# Design review: a minibinder for a Nitrospirota DUF882 protein

The target, a DUF882 domain-containing protein from Nitrospirota: MNTTDQSKWIWTRRAFLQISLVGTLLLSDRLVGPQPVQARELPEGRLTLVNVWTNERLDVTYRDEDGNYDLPALDDVNYLLRCHYTGEVGAIDVRVLEHVNLVQAKLGSRQEIHVISGFRSPEYNAMLVRTDRHVAKNSLHMQGQAIDLLIPGVPTTKLRQAALELQYGGIGSYKRSSYVHLDSGPFRHW

The starting binder, 63 residues long: MKISKKNFEKMQENAPEISKKALEEYWKENPEDENMDYGKLPPEGRKKLLKIVEKILKEKGLL

Modelled complex:
Amino acid sequence: MNTTDQSKWIWTRRAFLQISLVGTLLLSDRLVGPQPVQARELPEGRLTLVNVWTNERLDVTYRDEDGNYDLPALDDVNYLLRCHYTGEVGAIDVRVLEHVNLVQAKLGSRQEIHVISGFRSPEYNAMLVRTDRHVAKNSLHMQGQAIDLLIPGVPTTKLRQAALELQYGGIGSYKRSSYVHLDSGPFRHW
Amino acid sequence: MKISKKNFEKMQENAPEISKKALEEYWKENPEDENMDYGKLPPEGRKKLLKIVEKILKEKGLL
């Protein structure tokens, strides 16, 4: 059997899928921002997350105070934040978690965070694009680089304002929405 | 299984190689899941994959 032609096709498809799924999990680039932060100046990477679609709850320490990441904990986050429409697990960019953690620290809150959307499968995102004019075809949710969230008892305007003051990444909200979009992209807001 | 921020970044620089090696080893050990996407693995499969990643990271001096 000539493996070159079939191997090229299989390699291209397998390599593409592997890179997009695991590569996203392992993406942690320089944040849009000026300077390294000393480990003891960062709050512990601890979050309590609730998937509003499944009612699953995860209390997780994904990064300790010394700056060490817990890979099994990050995988638990990936599962919790999976696409609720398809059930597909996508890798969550750790910078999304840091954005949320910094916002929550700025608010002085350790309350549970209600997740409306984390990873979006391409199928789900395409369906949303057809039904909601605010959904982008190349949404950062499809790369595990965005989260839509609310914190019970915290007004959306306060959540948005805390994120605006941090300028860590992208921030979105709409007047009639009860949640805020946070992402690991460049600072921008809407 | 904790990894320092510095070594986490090195892991990310090598992500394609580590991902490919880990998945190929997983499929060899679990042929019923051959070519299954990461995102469709059951929780047990993801746990096995993480153990393989841990082994690879230790071989690379990142754990």

The site combined a target strand segment (D64 and G67 to D70), a helical stretch from L71 to Y79, a loop from T86 to V89, and residues nearer the target's N-terminus, such as L21. Binder M1 and I3 made backbone hydrogen bonds with target L71 and Y69, while binder F8 lay against target Y69, L71, L74 and V94. The binder's central loop reached target V89, and its second helix met target P72, D75 and Y79.

All structures and binding outcomes described here came from computation, not measurement. Each round mutated the best binder so far, called the template, and was judged against it.

## The central loop and its surroundings

Round 1 made Y38->M. This loop tyrosine had rested against target L21 and V89 and hydrogen-bonded to target D75 and N78. Predicted binding was improved, and the variant became the template. The methionine found no stable contact, but the binder shifted, and its P43 replaced its R46 against target Y79. Perhaps removing the rigid ring allowed a better overall fit that outweighed the lost hydrogen bonds.

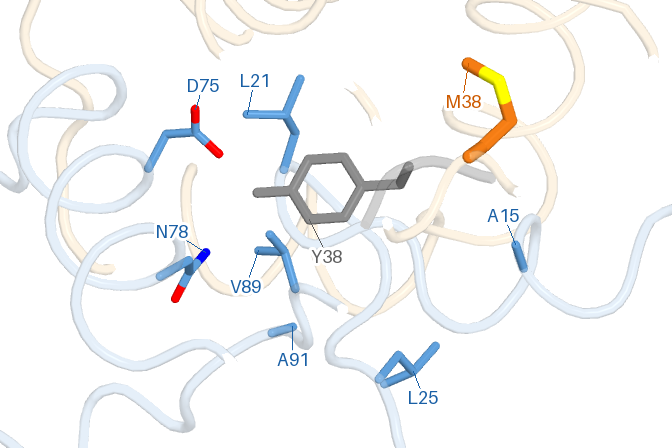
Y38->M near target L21, D75, N78 and V89, with the old side chain gray, the new one orange and target residues blue. These views use one predicted model apiece and draw its polar contacts as dashes; the description keeps to bonds found in a majority of the models.

Round 2 combined W27->K + L41->M, in the first helix and the loop respectively. Neither original residue had a consistent target contact. The pair was predicted to be advantageous, and both mutations entered the template. Binder K27 stayed clear of the target and M41 only grazed target Y79, but the binder moved again, bringing its K40 against target G87 and E88. That contact may explain the gain, though neither mutation could be credited alone.

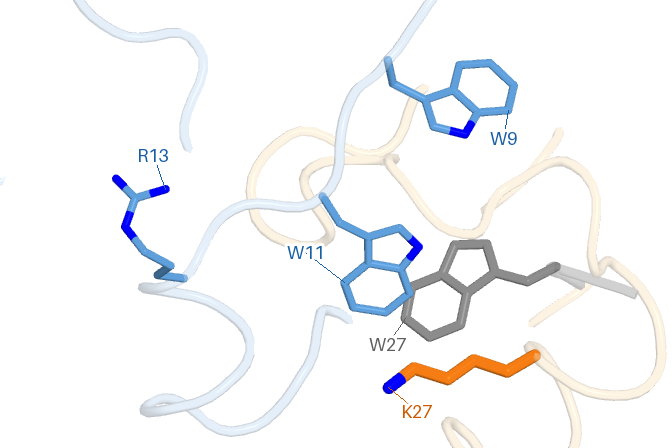
W27->K beside target W9, W11 and R13.

In round 3, N35->G + M36->V altered two loop residues whose only contact was a glancing one between binder M36 and target W11. The variant was predicted to bind far more weakly and was dropped. Neither new residue engaged the target, and in the shifted complex binder K40 lost target G87 and its hydrogen bond to the target T86 backbone. A flexible glycine beside a branched valine may have reshaped the loop.

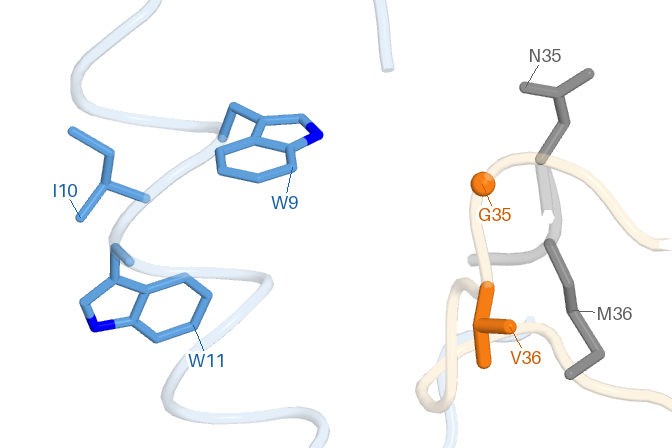
N35->G + M36->V near target W9, I10 and W11.

Round 4 tested K40->Y. The lysine had supplied that hydrogen bond to target T86 while lying along target G87 and E88. Predicted binding was reduced, so the lysine stayed. Tyrosine touched all three residues but lacked the hydrogen bond, suggesting that covering this loop mattered less than offering a flexible, positive donor near its backbone and acidic side chain.

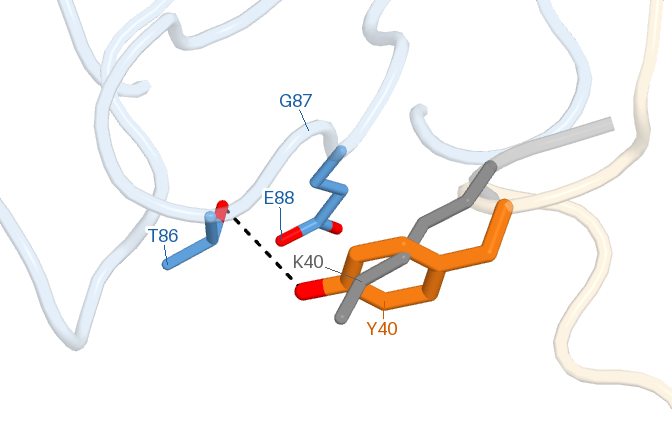
K40->Y against target T86, G87 and E88.

## The starts of the helices and the adjoining loop

Round 5 paired K5->E + P43->N. Binder K5 had leaned on target Y69, and binder P43 on target Y79. This combination was predicted to be strongly deleterious and was discarded. The glutamate met target A39, hydrogen-bonding to its backbone, and position 5 also made a backbone bond with target G67. However, the asparagine only brushed target Y79, and binder K40 lost its hold on target T86 and G87. Losing a proline suited to both a helix start and an aromatic neighbor was a plausible cause, but was not isolated.

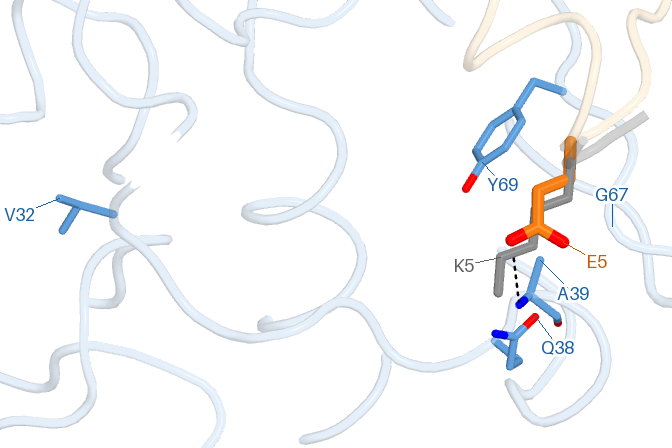
K5->E among target A39, G67 and Y69.

Round 6 changed the lysine next to target Y69 on its own, with K5->P. Predicted binding was essentially unchanged, and the template was retained. Proline sat against target G67 instead, implying that neither the charge nor the original contact was essential.

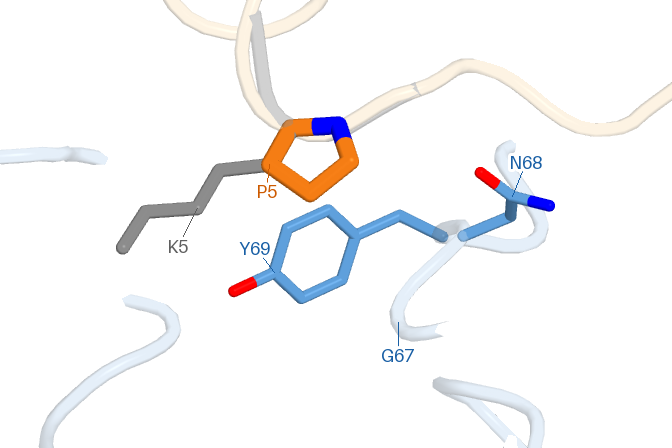
K5->P near target G67, N68 and Y69, with the old binder superimposed on the new pose.

Round 7 introduced G39->E + K40->E. Binder G39 had shared a backbone hydrogen bond with target V89, next to the contacts of binder K40 with target T86 to E88. The pair was predicted to be severely damaging and was rejected. No reliable placement of the binder emerged, so its contacts could not be read. Repulsion between two new carboxylates and target E88 was a reasonable guess.

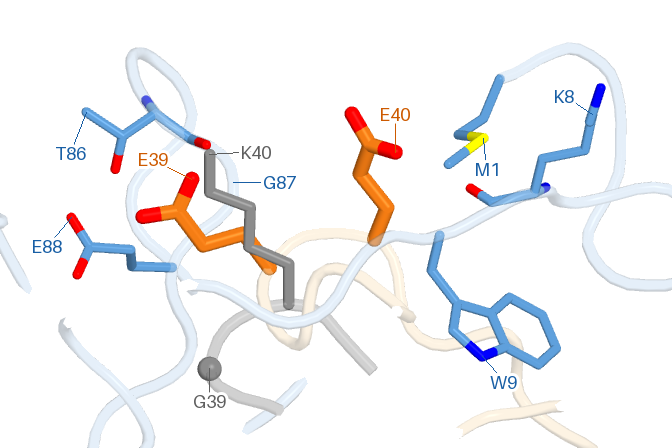
G39->E + K40->E near target T86, G87 and E88, with the variant overlaid on the template's pose.

Round 8 made P42->A, at a loop proline that only skimmed target Y79. Predicted binding was sharply reduced, and the proline was kept. Alanine made no lasting contact, and as the binder shifted, its K40 left target G87 and its D37 approached the like-charged target E88. The proline had probably helped by restraining the loop's backbone.

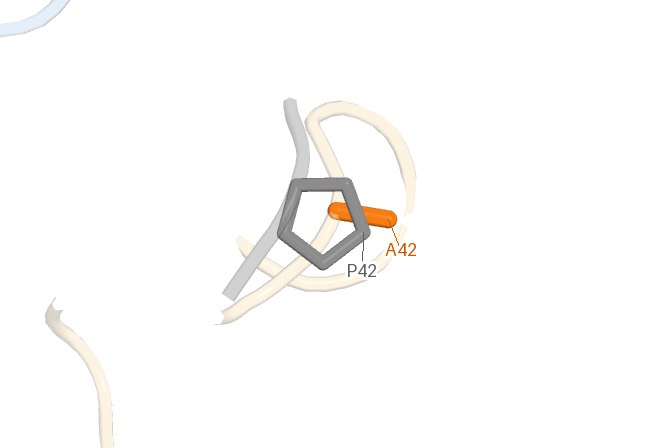
P42->A, with the old binder superimposed on the new pose and no target residue close enough to draw.

## The helix faces and their links to the loop

In round 9, A15->W + P43->E replaced a first-helix alanine without stable contacts and the proline facing target Y79. The variant was predicted to bind much more weakly and was set aside. Tryptophan reached target I19, S20 and V22, but the glutamate did not hold target Y79. Binder M11 also lost target L71, and binder K40 lost target G87 and E88. The added hydrophobic surface apparently could not offset these losses.

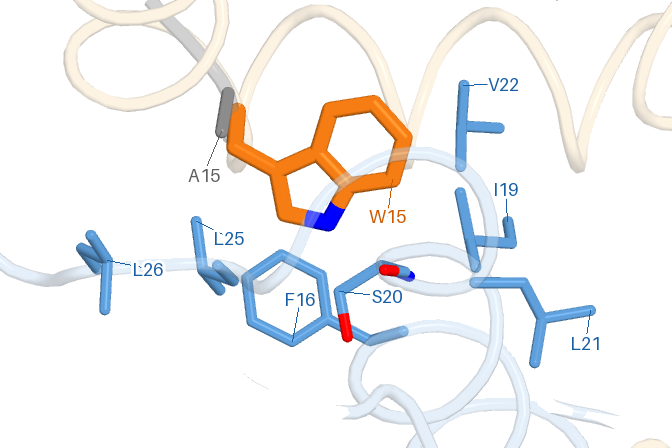
A15->W beside target I19, S20 and V22.

Round 10 applied L23->V + R46->Q. Binder L23 had no regular target partner in the template, whereas binder R46 formed a salt bridge with target D75 and lay against target V89. The predicted effect was strongly deleterious, so neither mutation was kept. The complex could not be modelled with confidence. Neutral glutamine cannot form that salt bridge, a likely cost, although valine might also have weakened the first helix.

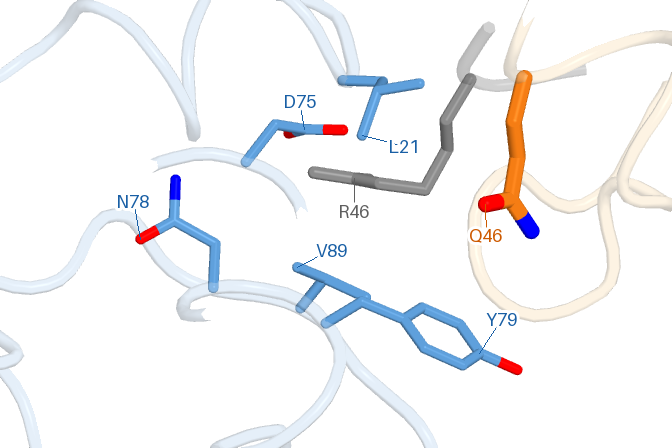
R46->Q near target D75, Y79 and V89, with the variant overlaid on the template's pose.

Round 11 joined M36->L + K40->E, changing the methionine that grazed target W11 and the lysine bonded to target T86. Predicted binding was greatly reduced, and the template stood. Leucine made fuller contact with target W11, but glutamate kept only faint contact with target T86 and G87. The binder shifted, its G39 and R46 losing target V89 and its P43 losing target Y79. An acid near target E88 was again the suspect.

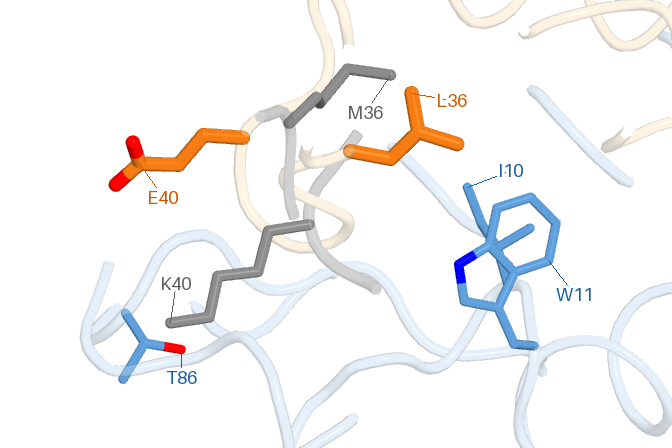
M36->L + K40->E near target I10, W11 and T86, with the old binder superimposed on the new pose.

Round 12 tried E34->G + L49->F. Binder E34 had no persistent contact in the template, and binder L49, in the second helix, rested on target L21. Together they were predicted to be highly damaging and were not adopted. Glycine brushed target W11, and phenylalanine met target I19 instead of L21. In the shifted complex, binder K5, F8 and K40 lost target Y69, V94 and G87, respectively. Either the larger ring or a looser loop could have unseated the binder.

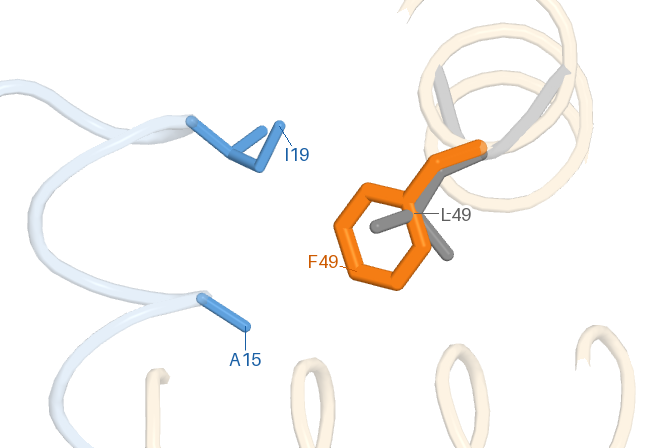
L49->F near target A15 and I19, with the old binder superimposed on the new pose.

Round 13 combined Q12->F + M36->I, whose original residues lightly touched target L26 and W11, respectively. The variant was predicted to bind far more weakly and was abandoned. Phenylalanine settled against target T24, L25 and L26, while isoleucine had no stable partner. The binder moved, its M38 gaining target Q18 and its K40 losing target G87. As in round 9, a new aromatic contact seemed not to compensate for disturbance elsewhere.

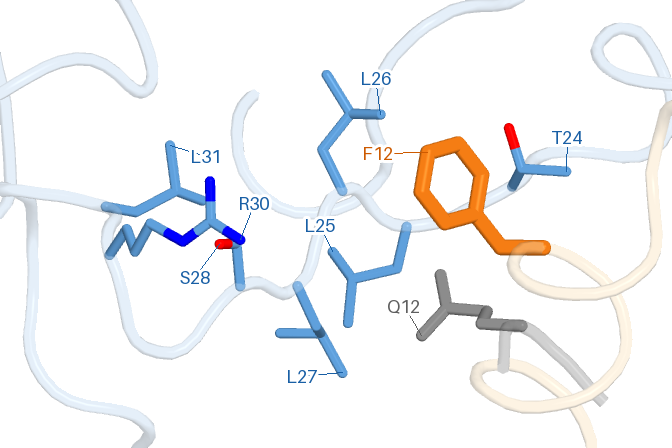
Q12->F against target T24, L25 and L26.

## Contacts near target Y69, Y79 and E88

Round 14 made K5->H + M41->V. The lysine had contacted target Y69, and the methionine had skimmed target Y79. Predicted binding was reduced, leaving the template in place. Histidine gave up target Y69 and made a backbone hydrogen bond with target G67, valine still grazed target Y79, and binder K40 lost target E88. Since position 5 had tolerated proline, valine disturbing the neighboring lysine was the likelier, though unproven, explanation.

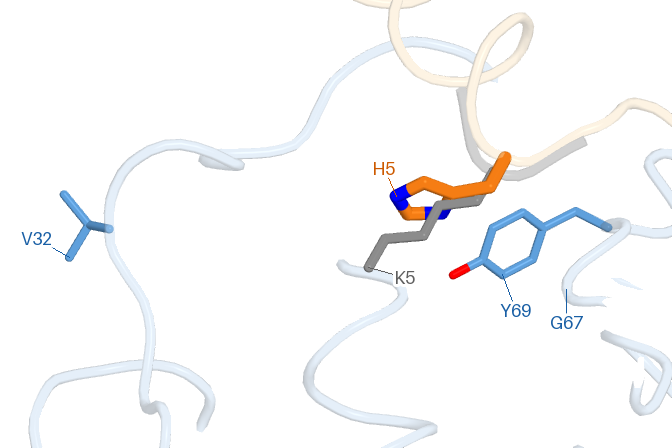
K5->H near target V32, G67 and Y69.

Round 15 tested G39->K, at the glycine whose backbone bonded to target V89. The mutation was predicted to be neutral and was not carried forward. Lysine preserved that bond and added a salt bridge to target E88, plus side-chain contact and a backbone bond with target I19. Binder K20 also reached target F16. The contacts did not explain why these additions brought no gain.

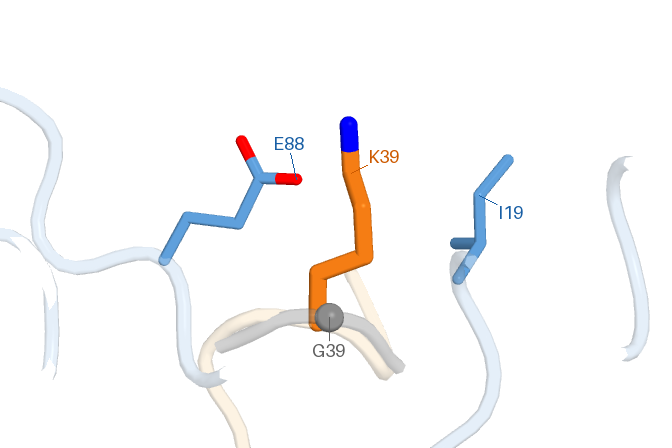
G39->K with target I19 and E88.

## What the target wants from a binder

The best design was the round 2 template, carrying W27->K + Y38->M + L41->M: MKISKKNFEKMQENAPEISKKALEEYKKENPEDENMDMGKMPPEGRKKLLKIVEKILKEKGLL

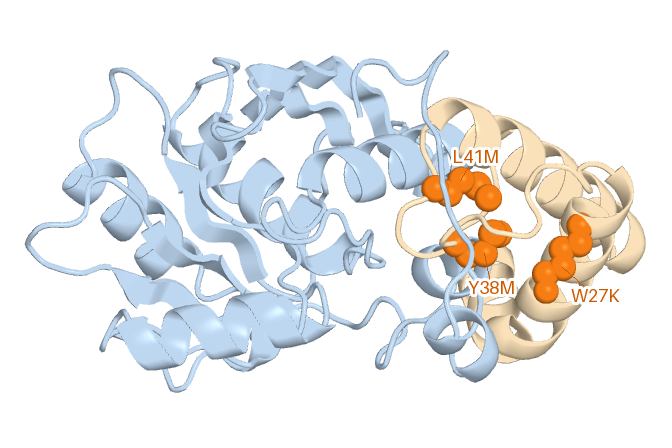
The whole final complex, with the target pale blue, the binder pale orange and side chains that differ from the start shown as orange spheres.

This design was predicted to bind far more tightly than the start, with a confidently modelled interface in which binder M38 lay against target W11 and A15.

The predictions favored a binder anchored in three places. At the N-terminus, binder M1, I3, F8 and M11 supplied hydrophobic side chains around target Y69 and L71, supported by backbone hydrogen bonds and a salt bridge from binder K2 to target D64. These five residues were never mutated, so their roles rested on the structures alone.

In the loop, the predictions favored methionine over tyrosine at binder position 38, a backbone bond from position 39 to target V89, lysine at 40 for target T86 to E88, and proline at 42. On the second helix, they supported keeping binder P43 against target Y79, positive R46 opposite target D75, and leucines 49 and 50 against target L21 and P72, although the evidence for 43, 46 and 49 came from paired mutations and 50 was untested.

Proline at binder position 5 and lysine at 39 were tolerated. The predictions argued against acids facing target E88 and, less directly, against new glycines or β-branched residues in the loop and bulky aromatics added to the helices. Many of the variants predicted to bind more weakly had loosened binder K40, making its seat on the target loop the contact most worth protecting.